The target was a DUF4375 domain-containing protein from Bacillales. Its binding site was a mostly helical surface where aromatic side chains lay among charged and polar ones, and the binder was an 89-residue helical minibinder.

Target sequence: MELMDELTDAYLDNNFEHPYYLDLYTGQIILNMDEGYTGEPGIDWDDEESEERFIGIPKIDSNEAFYVMTKFAQRTEFDPEDKLFDALNGYKPFRRFKDTLYELNLWDEWNKFESKFAEDAILSWMEQYELNYDELKEKYKNNHPFHK

Starting binder sequence: SNKEKSKRLINRAIVYARIAYGNDMDPEELKRLKKAEKTAVLSEENIKKLEEYVNKLMELEDEAFSGGDKEEVKKKAKEYVEKILELTQ

Here is the predicted structure of the unmutated complex.
């Protein structure tokens, strides 16, 4: 498992009840929820270092999700009859889009496309906040349990 | 057929316009576009013009997403939507 995999999973988890933070000291990702739910203490915002140490990981919003779906739909090899565009113009477009992916057997292609978009968004966010991905990746490796 | 081709192009235009407008699309304008999608019959010359306008909307969608001036993008998108509606009457 790589740091980018966890960052993109956090970005794509479009549930605002799941607040993910990146720990800039360790490269670890923290789901900042009540201890009774996670079994782990949340971030102590009364600690003076917390605001410098933890940064909120961005989440995809509805406009970005719709945009990514339109870019996938533009691929003629996946959707020669524009069934994905029909879904996006219909009622409950996100649900219909995903149902159409199932009908067309395009889930794997979509997952790869969506993950690439999420990676690009994470890298752009890191650049905006002057975060060094390679440095954080090394911290992640040093503070992540060795994989068996 | 020209009718099927115009239907696809207008269907794509609606999707691109929604992004360029950022959810500000007038329900009456959307209704006019959906009607044109179902009913328009265009010459081959006018289908080429439609393709041009749809490509411009696609470029505006990308500009809106890439941090372009939202009000300027929306203004231009409205102009191309009106051109499409005029072309299909």

At the start, the binder's first helix lay against target F66, Y67, T70 and F85 and made polar contacts with target Q74, D82, D86, L88 and N89. Its second helix approached target D86 and N89, while its third met a stretch that included target E64, Y67 and K71.

Each mutant carried one substitution and was compared with the template, meaning the best design up to that point. All structures and effects on binding were predicted by computation, and none was measured in an experiment.

## Mutant 1: Y16Q

Binder Y16, in the first helix, hydrogen-bonded to target Q74 and packed against both Q74 and F85. With glutamine in its place, predicted affinity decreased, and the starting design remained the template.

Q16 kept the hydrogen bond but lost the packing. Binder E61 also traded its salt bridge with target K71 for a hydrogen bond to Q74. The aromatic ring probably supplied a contact surface that a flexible amide could not replace.

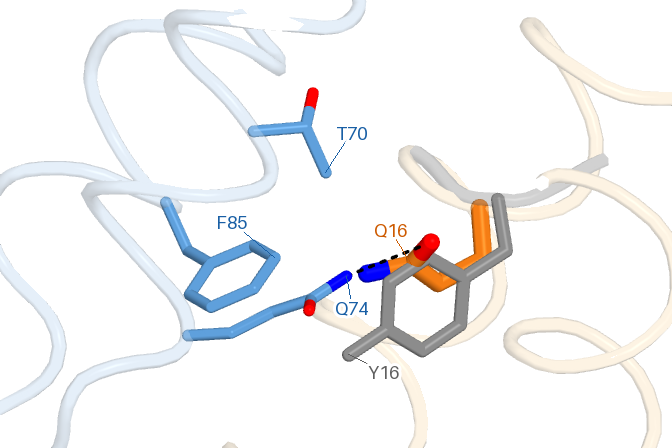
Y16Q near target T70, Q74 and F85, with the old side chain in gray, the new one in orange and target residues in blue. Here and below, any dashes link polar atoms that lie close in one sampled model; the description keeps to bonds found in a majority of the models.

## Mutant 2: D62W

In the third helix, tryptophan replaced binder D62, which had formed a hydrogen bond with target Y67 and a salt bridge with target K71. The calculation strongly disfavored this substitution, and it was dropped.

The mutant could not be placed reliably on the target, so its contacts were unknown. A bulky, neutral ring could not pair with lysine as a carboxylate did, and it may also have crowded the site.

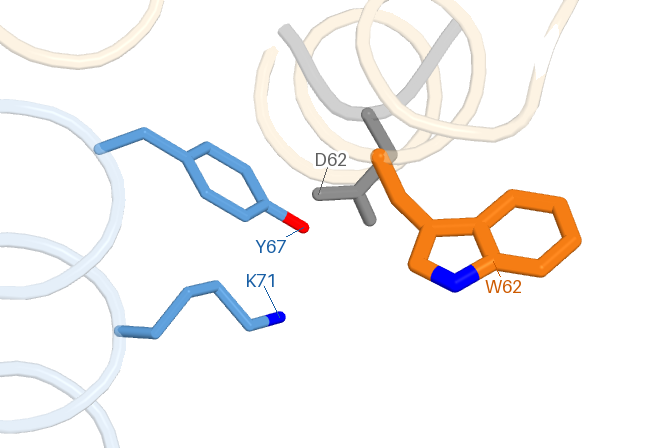
D62W beside target Y67 and K71.

## Mutant 3: F65M

Binder F65, farther along the third helix, rested against target E64, Y67 and F117 before being changed to methionine. The modelled interaction got stronger, and F65M entered the template.

M65 still packed against E64 and Y67 but no longer reached F117. Elsewhere, binder R8 gained a hydrogen bond to the backbone of target P80. A flexible side chain may have let the binder settle more comfortably than the rigid ring had.

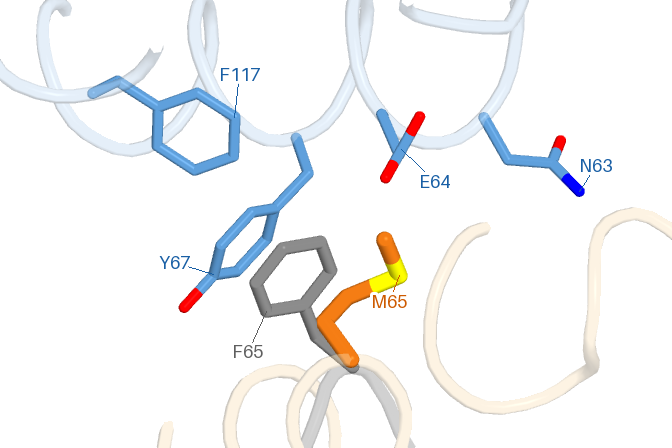
F65M with target N63, E64, Y67 and F117.

## Mutant 4: R12S

Binder R12, in the first helix, formed a salt bridge with target D82 and lay against target F85. Substituting serine caused a large decrease in predicted affinity, so the template kept arginine.

No dependable binding arrangement emerged. Arginine had offered both a charged tip and a long chain for packing, and short, neutral serine was unlikely to fill either role.

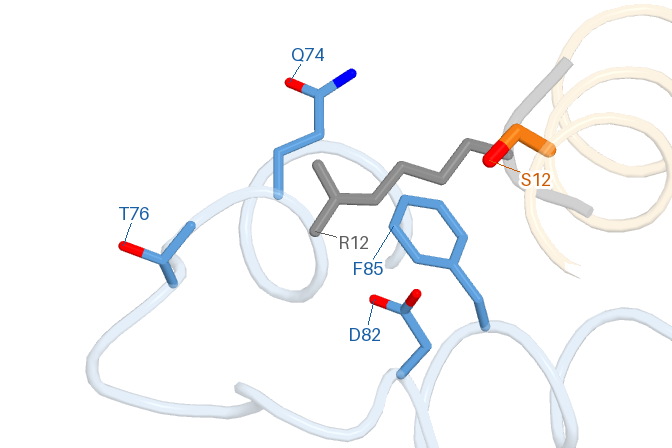
R12S with target Q74, T76, D82 and F85.

## Mutant 5: R12V

Valine was next tried in place of the same arginine, the partner of target D82 and F85. This mutant was heavily disfavored by the calculation and was set aside.

Its position on the target was again uncertain. Valine was hydrophobic but short and uncharged, which suggested that nonpolar character alone could not stand in for arginine's reach and charge.

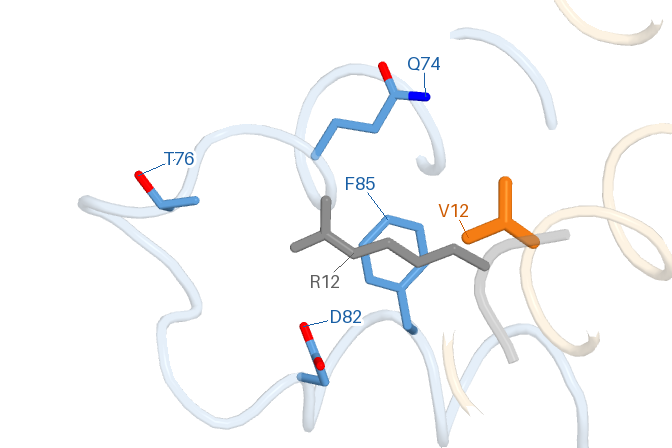
R12V near target D82 and F85.

## Mutant 6: K34Q

Binder K34, in the second helix, donated a hydrogen bond to the backbone of target N89. When it became glutamine, predicted affinity was essentially unchanged, and the template stayed as it was.

Q34 made no persistent contact with the target. The lysine's bond apparently contributed little, perhaps because water could satisfy the same backbone group.

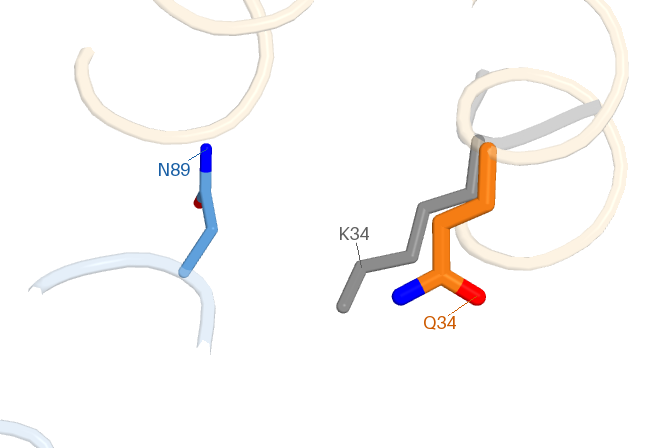
K34Q and target N89.

## Mutant 7: R12H

Histidine took the place of binder R12, with its salt bridge to target D82 and packing against F85. The modelled interaction became much weaker, and the substitution was not kept.

H12 still touched F85 and hydrogen-bonded to D82, while binder R8 left target P80 to form a salt bridge with D82. Binder N11 lost its backbone hydrogen bond with target N89, and binder M58 lost contact with target Q74. A shorter, mostly neutral side chain seemed a poor replacement, even with a neighbor supplying the charge.

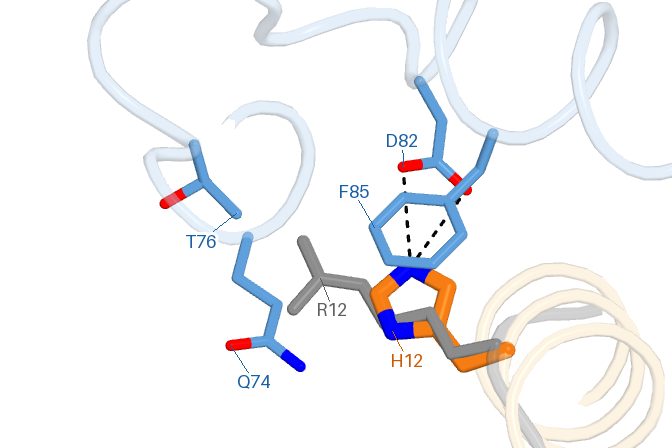
R12H among target Q74, T76, D82 and F85.

## Mutant 8: R12F

This mutant put phenylalanine where binder R12 had spanned target D82 and F85. Predicted affinity fell sharply, leaving the template unaltered.

F12 packed against both residues but could not pair with the carboxylate, and binder R8 again moved from target P80 to D82. Together with serine, valine and histidine, this result suggested that position 12 needed a positive charge on a long side chain.

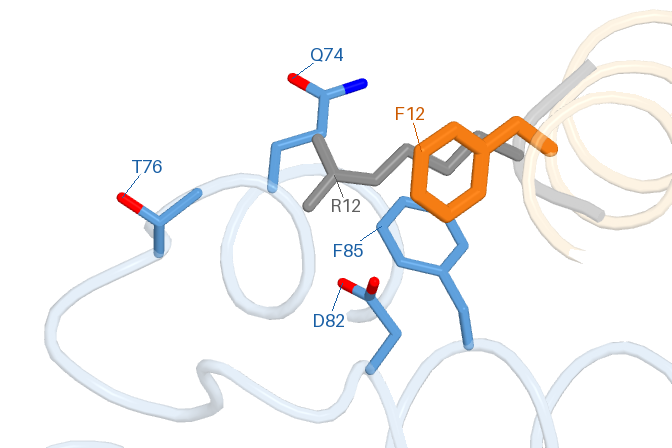
R12F beside target D82 and F85.

## Mutant 9: N11W

Binder N11, in the first helix, hydrogen-bonded to target D86 and N89 and also made a backbone hydrogen bond with N89. Its replacement by tryptophan was strongly disfavored by the calculation, so asparagine stayed.

W11 packed against target D82, D86 and N89 and preserved the backbone bond, but the side-chain hydrogen bonds disappeared. Covering polar groups without giving them bonding partners probably cost more than the added packing returned.

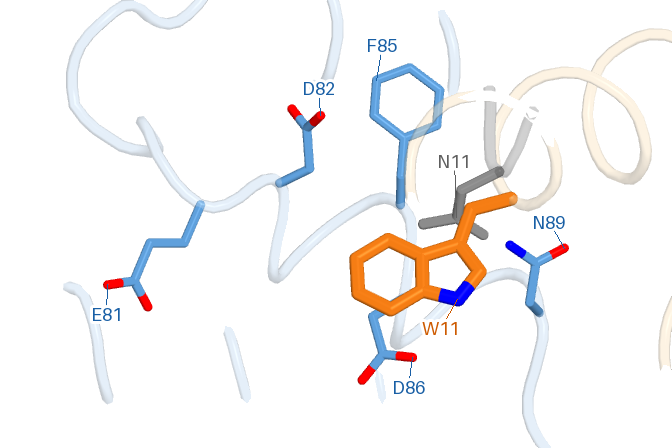
N11W with target E81, D82, F85, D86 and N89.

## Mutant 10: I19V

Binder I19, in the first helix, packed against target F66, Y67 and T70. Shortening it to valine increased predicted affinity, and I19V was carried forward alongside F65M.

V19 retained the aromatic contacts but no longer touched T70, which instead formed a hydrogen bond with binder E61. Removing a single carbon may have eased the fit around the threonine while preserving the useful hydrophobic packing.

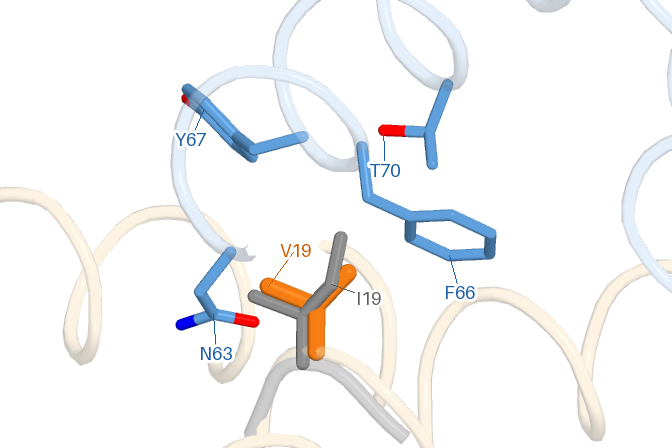
I19V near target N63, F66, Y67 and T70.

## Mutant 11: R8L

Leucine was substituted for binder R8, an early first-helix residue that hydrogen-bonded to the backbone of target P80. The result was a far weaker modelled interaction, and the mutant was discarded.

L8 packed against target D82, and the bond to P80 was gone. A nonpolar side chain probably suited this acidic neighborhood, which included target E81, much less than a positive one did.

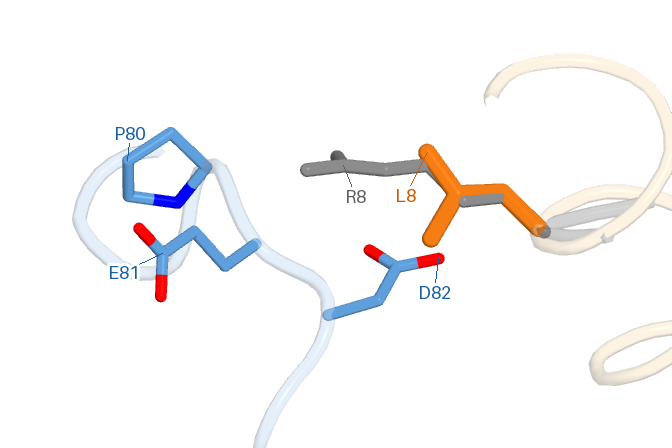
R8L beside target P80, E81 and D82.

## Mutant 12: V15A

In the template, binder V15 projected from the first helix against target F66, T70, F85 and L88. It was changed to alanine. The calculation favored this substitution, which joined F65M and I19V in the template.

A15 touched only F66 and F85, but its neighbors adjusted. Binder N11 gained packing against F85, and binder Y16 shifted its packing from target Q74 to T70, while binder E61 lost a hydrogen bond to Q74. The smaller residue may have let the helix seat better, and alanine's preference for helices may also have helped.

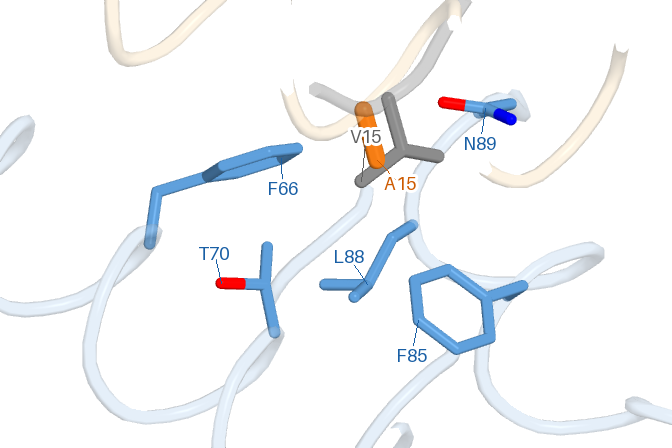
V15A among target F66, T70, F85, L88 and N89.

## Mutant 13: R8A

Binder R8 only grazed target D82 in the new template. When it was cut back to alanine, predicted affinity decreased greatly, and arginine was retained.

A8 likewise made only glancing contact with D82, and binder M58 lost its packing against target Q74. These contacts did not readily explain so large an effect. One possibility, consistent with the leucine result, was that arginine attracted the target's acidic residues without needing a fixed salt bridge.

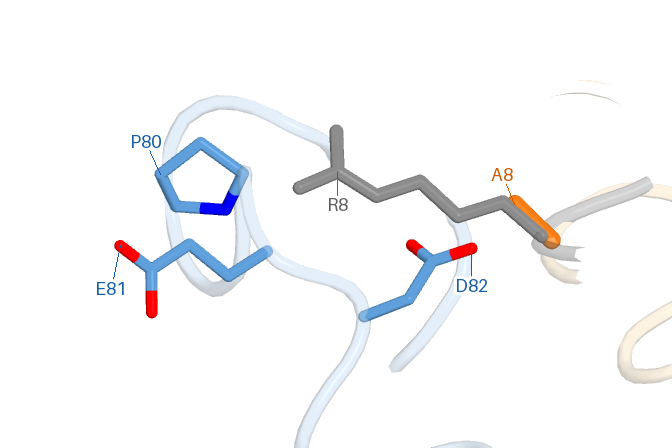
R8A with target P80, E81 and D82.

## Mutant 14: K34N

Asparagine replaced binder K34, which was still hydrogen-bonded to the backbone of target N89. The calculation showed no clear preference, so lysine remained.

N34 had no lasting target contact. Binder N23 gained a hydrogen bond to target S62, binder N11 lost its packing against target F85, and binder E37 was no longer close to the like-charged target D86. As with glutamine, the lysine's bond appeared dispensable.

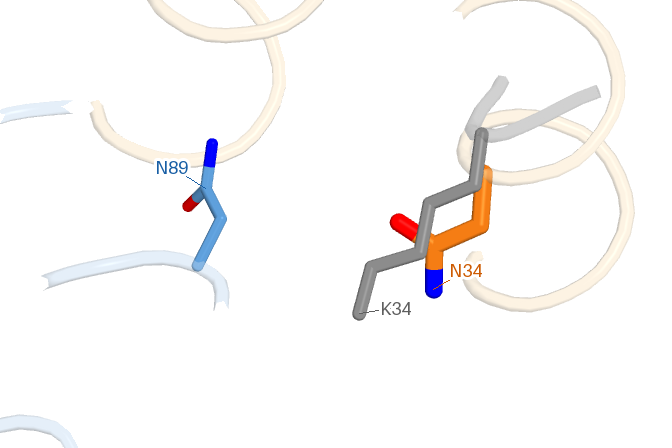
K34N and target N89.

## Mutant 15: R8K

Binder R8, lightly brushing target D82, was exchanged for lysine. The modelled interaction held at about the same strength, and the template kept R8.

K8 hydrogen-bonded to the backbone of target P80 and packed against E81. Since lysine was tolerated where leucine and alanine were not, the likely requirement was a long, positively charged side chain.

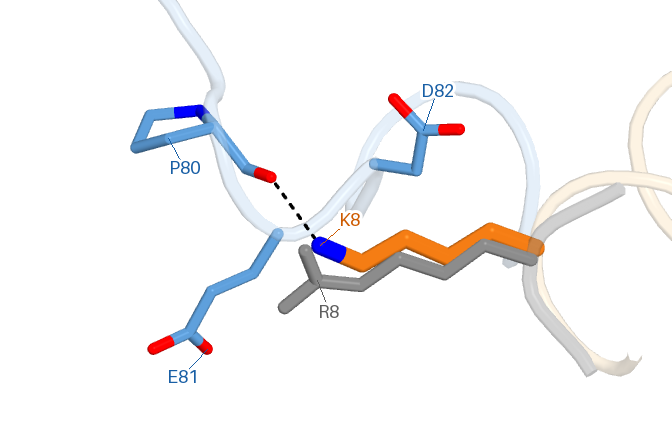
R8K near target P80, E81 and D82.

## Mutant 16: E61G

Binder E61, in the third helix, lay against target Y67 and hydrogen-bonded to target T70. Glycine removed that side chain entirely. Predicted affinity hardly moved, and the substitution was not adopted.

G61 scarcely reached Y67, while binder M65 gained contact with target N63. Either the glutamate had contributed little overall or the new packing offset its loss. This also cast doubt on the T70 hydrogen bond as the source of the earlier I19V gain.

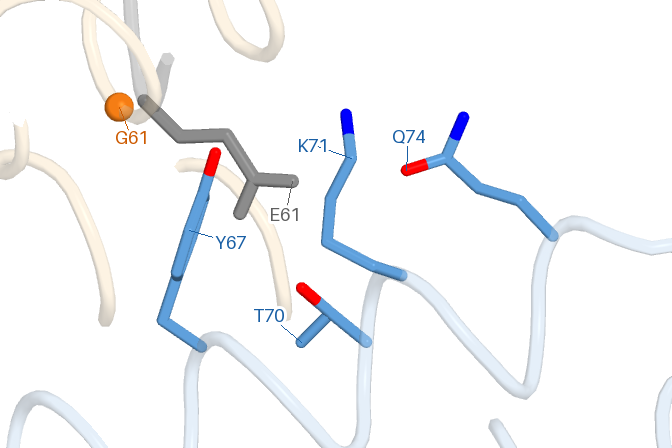
E61G with target Y67, T70, K71 and Q74.

## Mutant 17: N11H

Histidine was tried in place of binder N11, which now packed against target F85 in addition to bonding with D86 and N89. The modelled interaction weakened greatly, and N11 was kept.

H11 packed against and hydrogen-bonded to D86, and the backbone bond with N89 survived. The side-chain bond to N89 and the F85 contact did not. As with tryptophan, a ring seemed unable to bridge D86 and N89 the way the compact amide had.

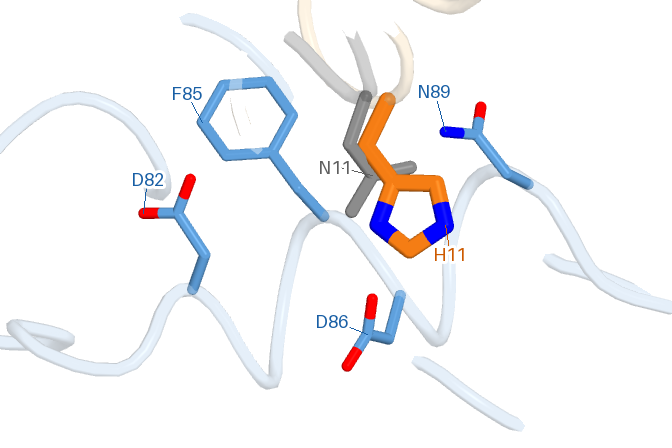
N11H beside target D82, F85, D86 and N89.

## Mutant 18: R32A

Binder R32, a second-helix residue with no stable target contact, became alanine. The calculation neither favored nor disfavored the mutant, and the template stood.

A32 also stayed clear of the target, although binder E61 gained a salt bridge with target K71. The contrast with R8A suggested that the location of a positive charge mattered more than the binder's net charge.

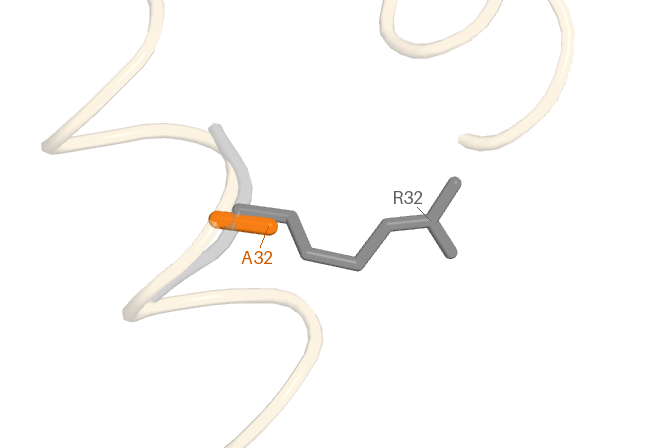
R32A, with no target residue close enough to be drawn.

## Mutant 19: R18K

Binder R18, in the first helix, packed against target F66 and hydrogen-bonded to the backbone of target L88. Lysine at this position left predicted affinity about level and was not carried forward.

K18 kept the F66 packing and hydrogen-bonded to target N89 instead. Either long side chain seemed able to lie against the ring and find a nearby acceptor.

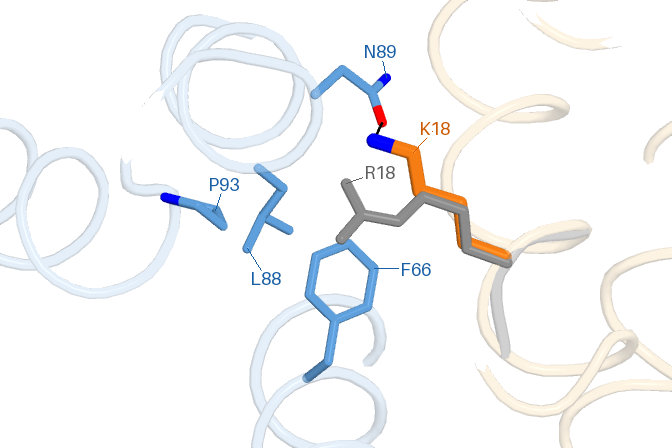
R18K near target F66, L88, N89 and P93.

## The final design

The best design combined V15A, I19V and F65M. The calculation favored it over the starting design by a wide margin, and its interface was predicted with confidence.

Final binder sequence: SNKEKSKRLINRAIAYARVAYGNDMDPEELKRLKKAEKTAVLSEENIKKLEEYVNKLMELEDEAMSGGDKEEVKKKAKEYVEKILELTQ

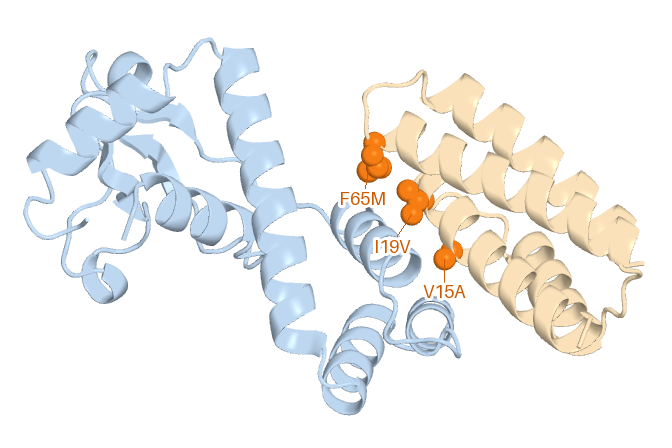
The final complex, with the target in pale blue, the binder in pale orange and the side chains that differ from the start as orange spheres.

## What the predictions favored

The predictions favored a first helix with closely matched polar residues toward one end. Binder R12 paired with target D82 while packing against F85, and binder N11 bridged target D86 and N89. Binder position 8 called for arginine or lysine near target E81 and D82. Removing the positive charge at 8 or 12, or placing a ring at 11, was strongly disfavored.

Against target F66, Y67 and F85, modest hydrophobic side chains were preferred: alanine at binder position 15, valine at 19 and flexible methionine at 65. Binder position 16, however, fared better with its aromatic tyrosine than with glutamine. Aspartate at binder position 62 suited target Y67 and K71 far better than tryptophan, the only alternative tried.

Binder positions 18, 32, 34 and 61 tolerated the substitutions tested, even where a hydrogen bond was lost. Overall, the predictions favored preserving the charge and hydrogen-bond partners of target D82, D86 and N89 while avoiding excess bulk against the target's aromatic patch.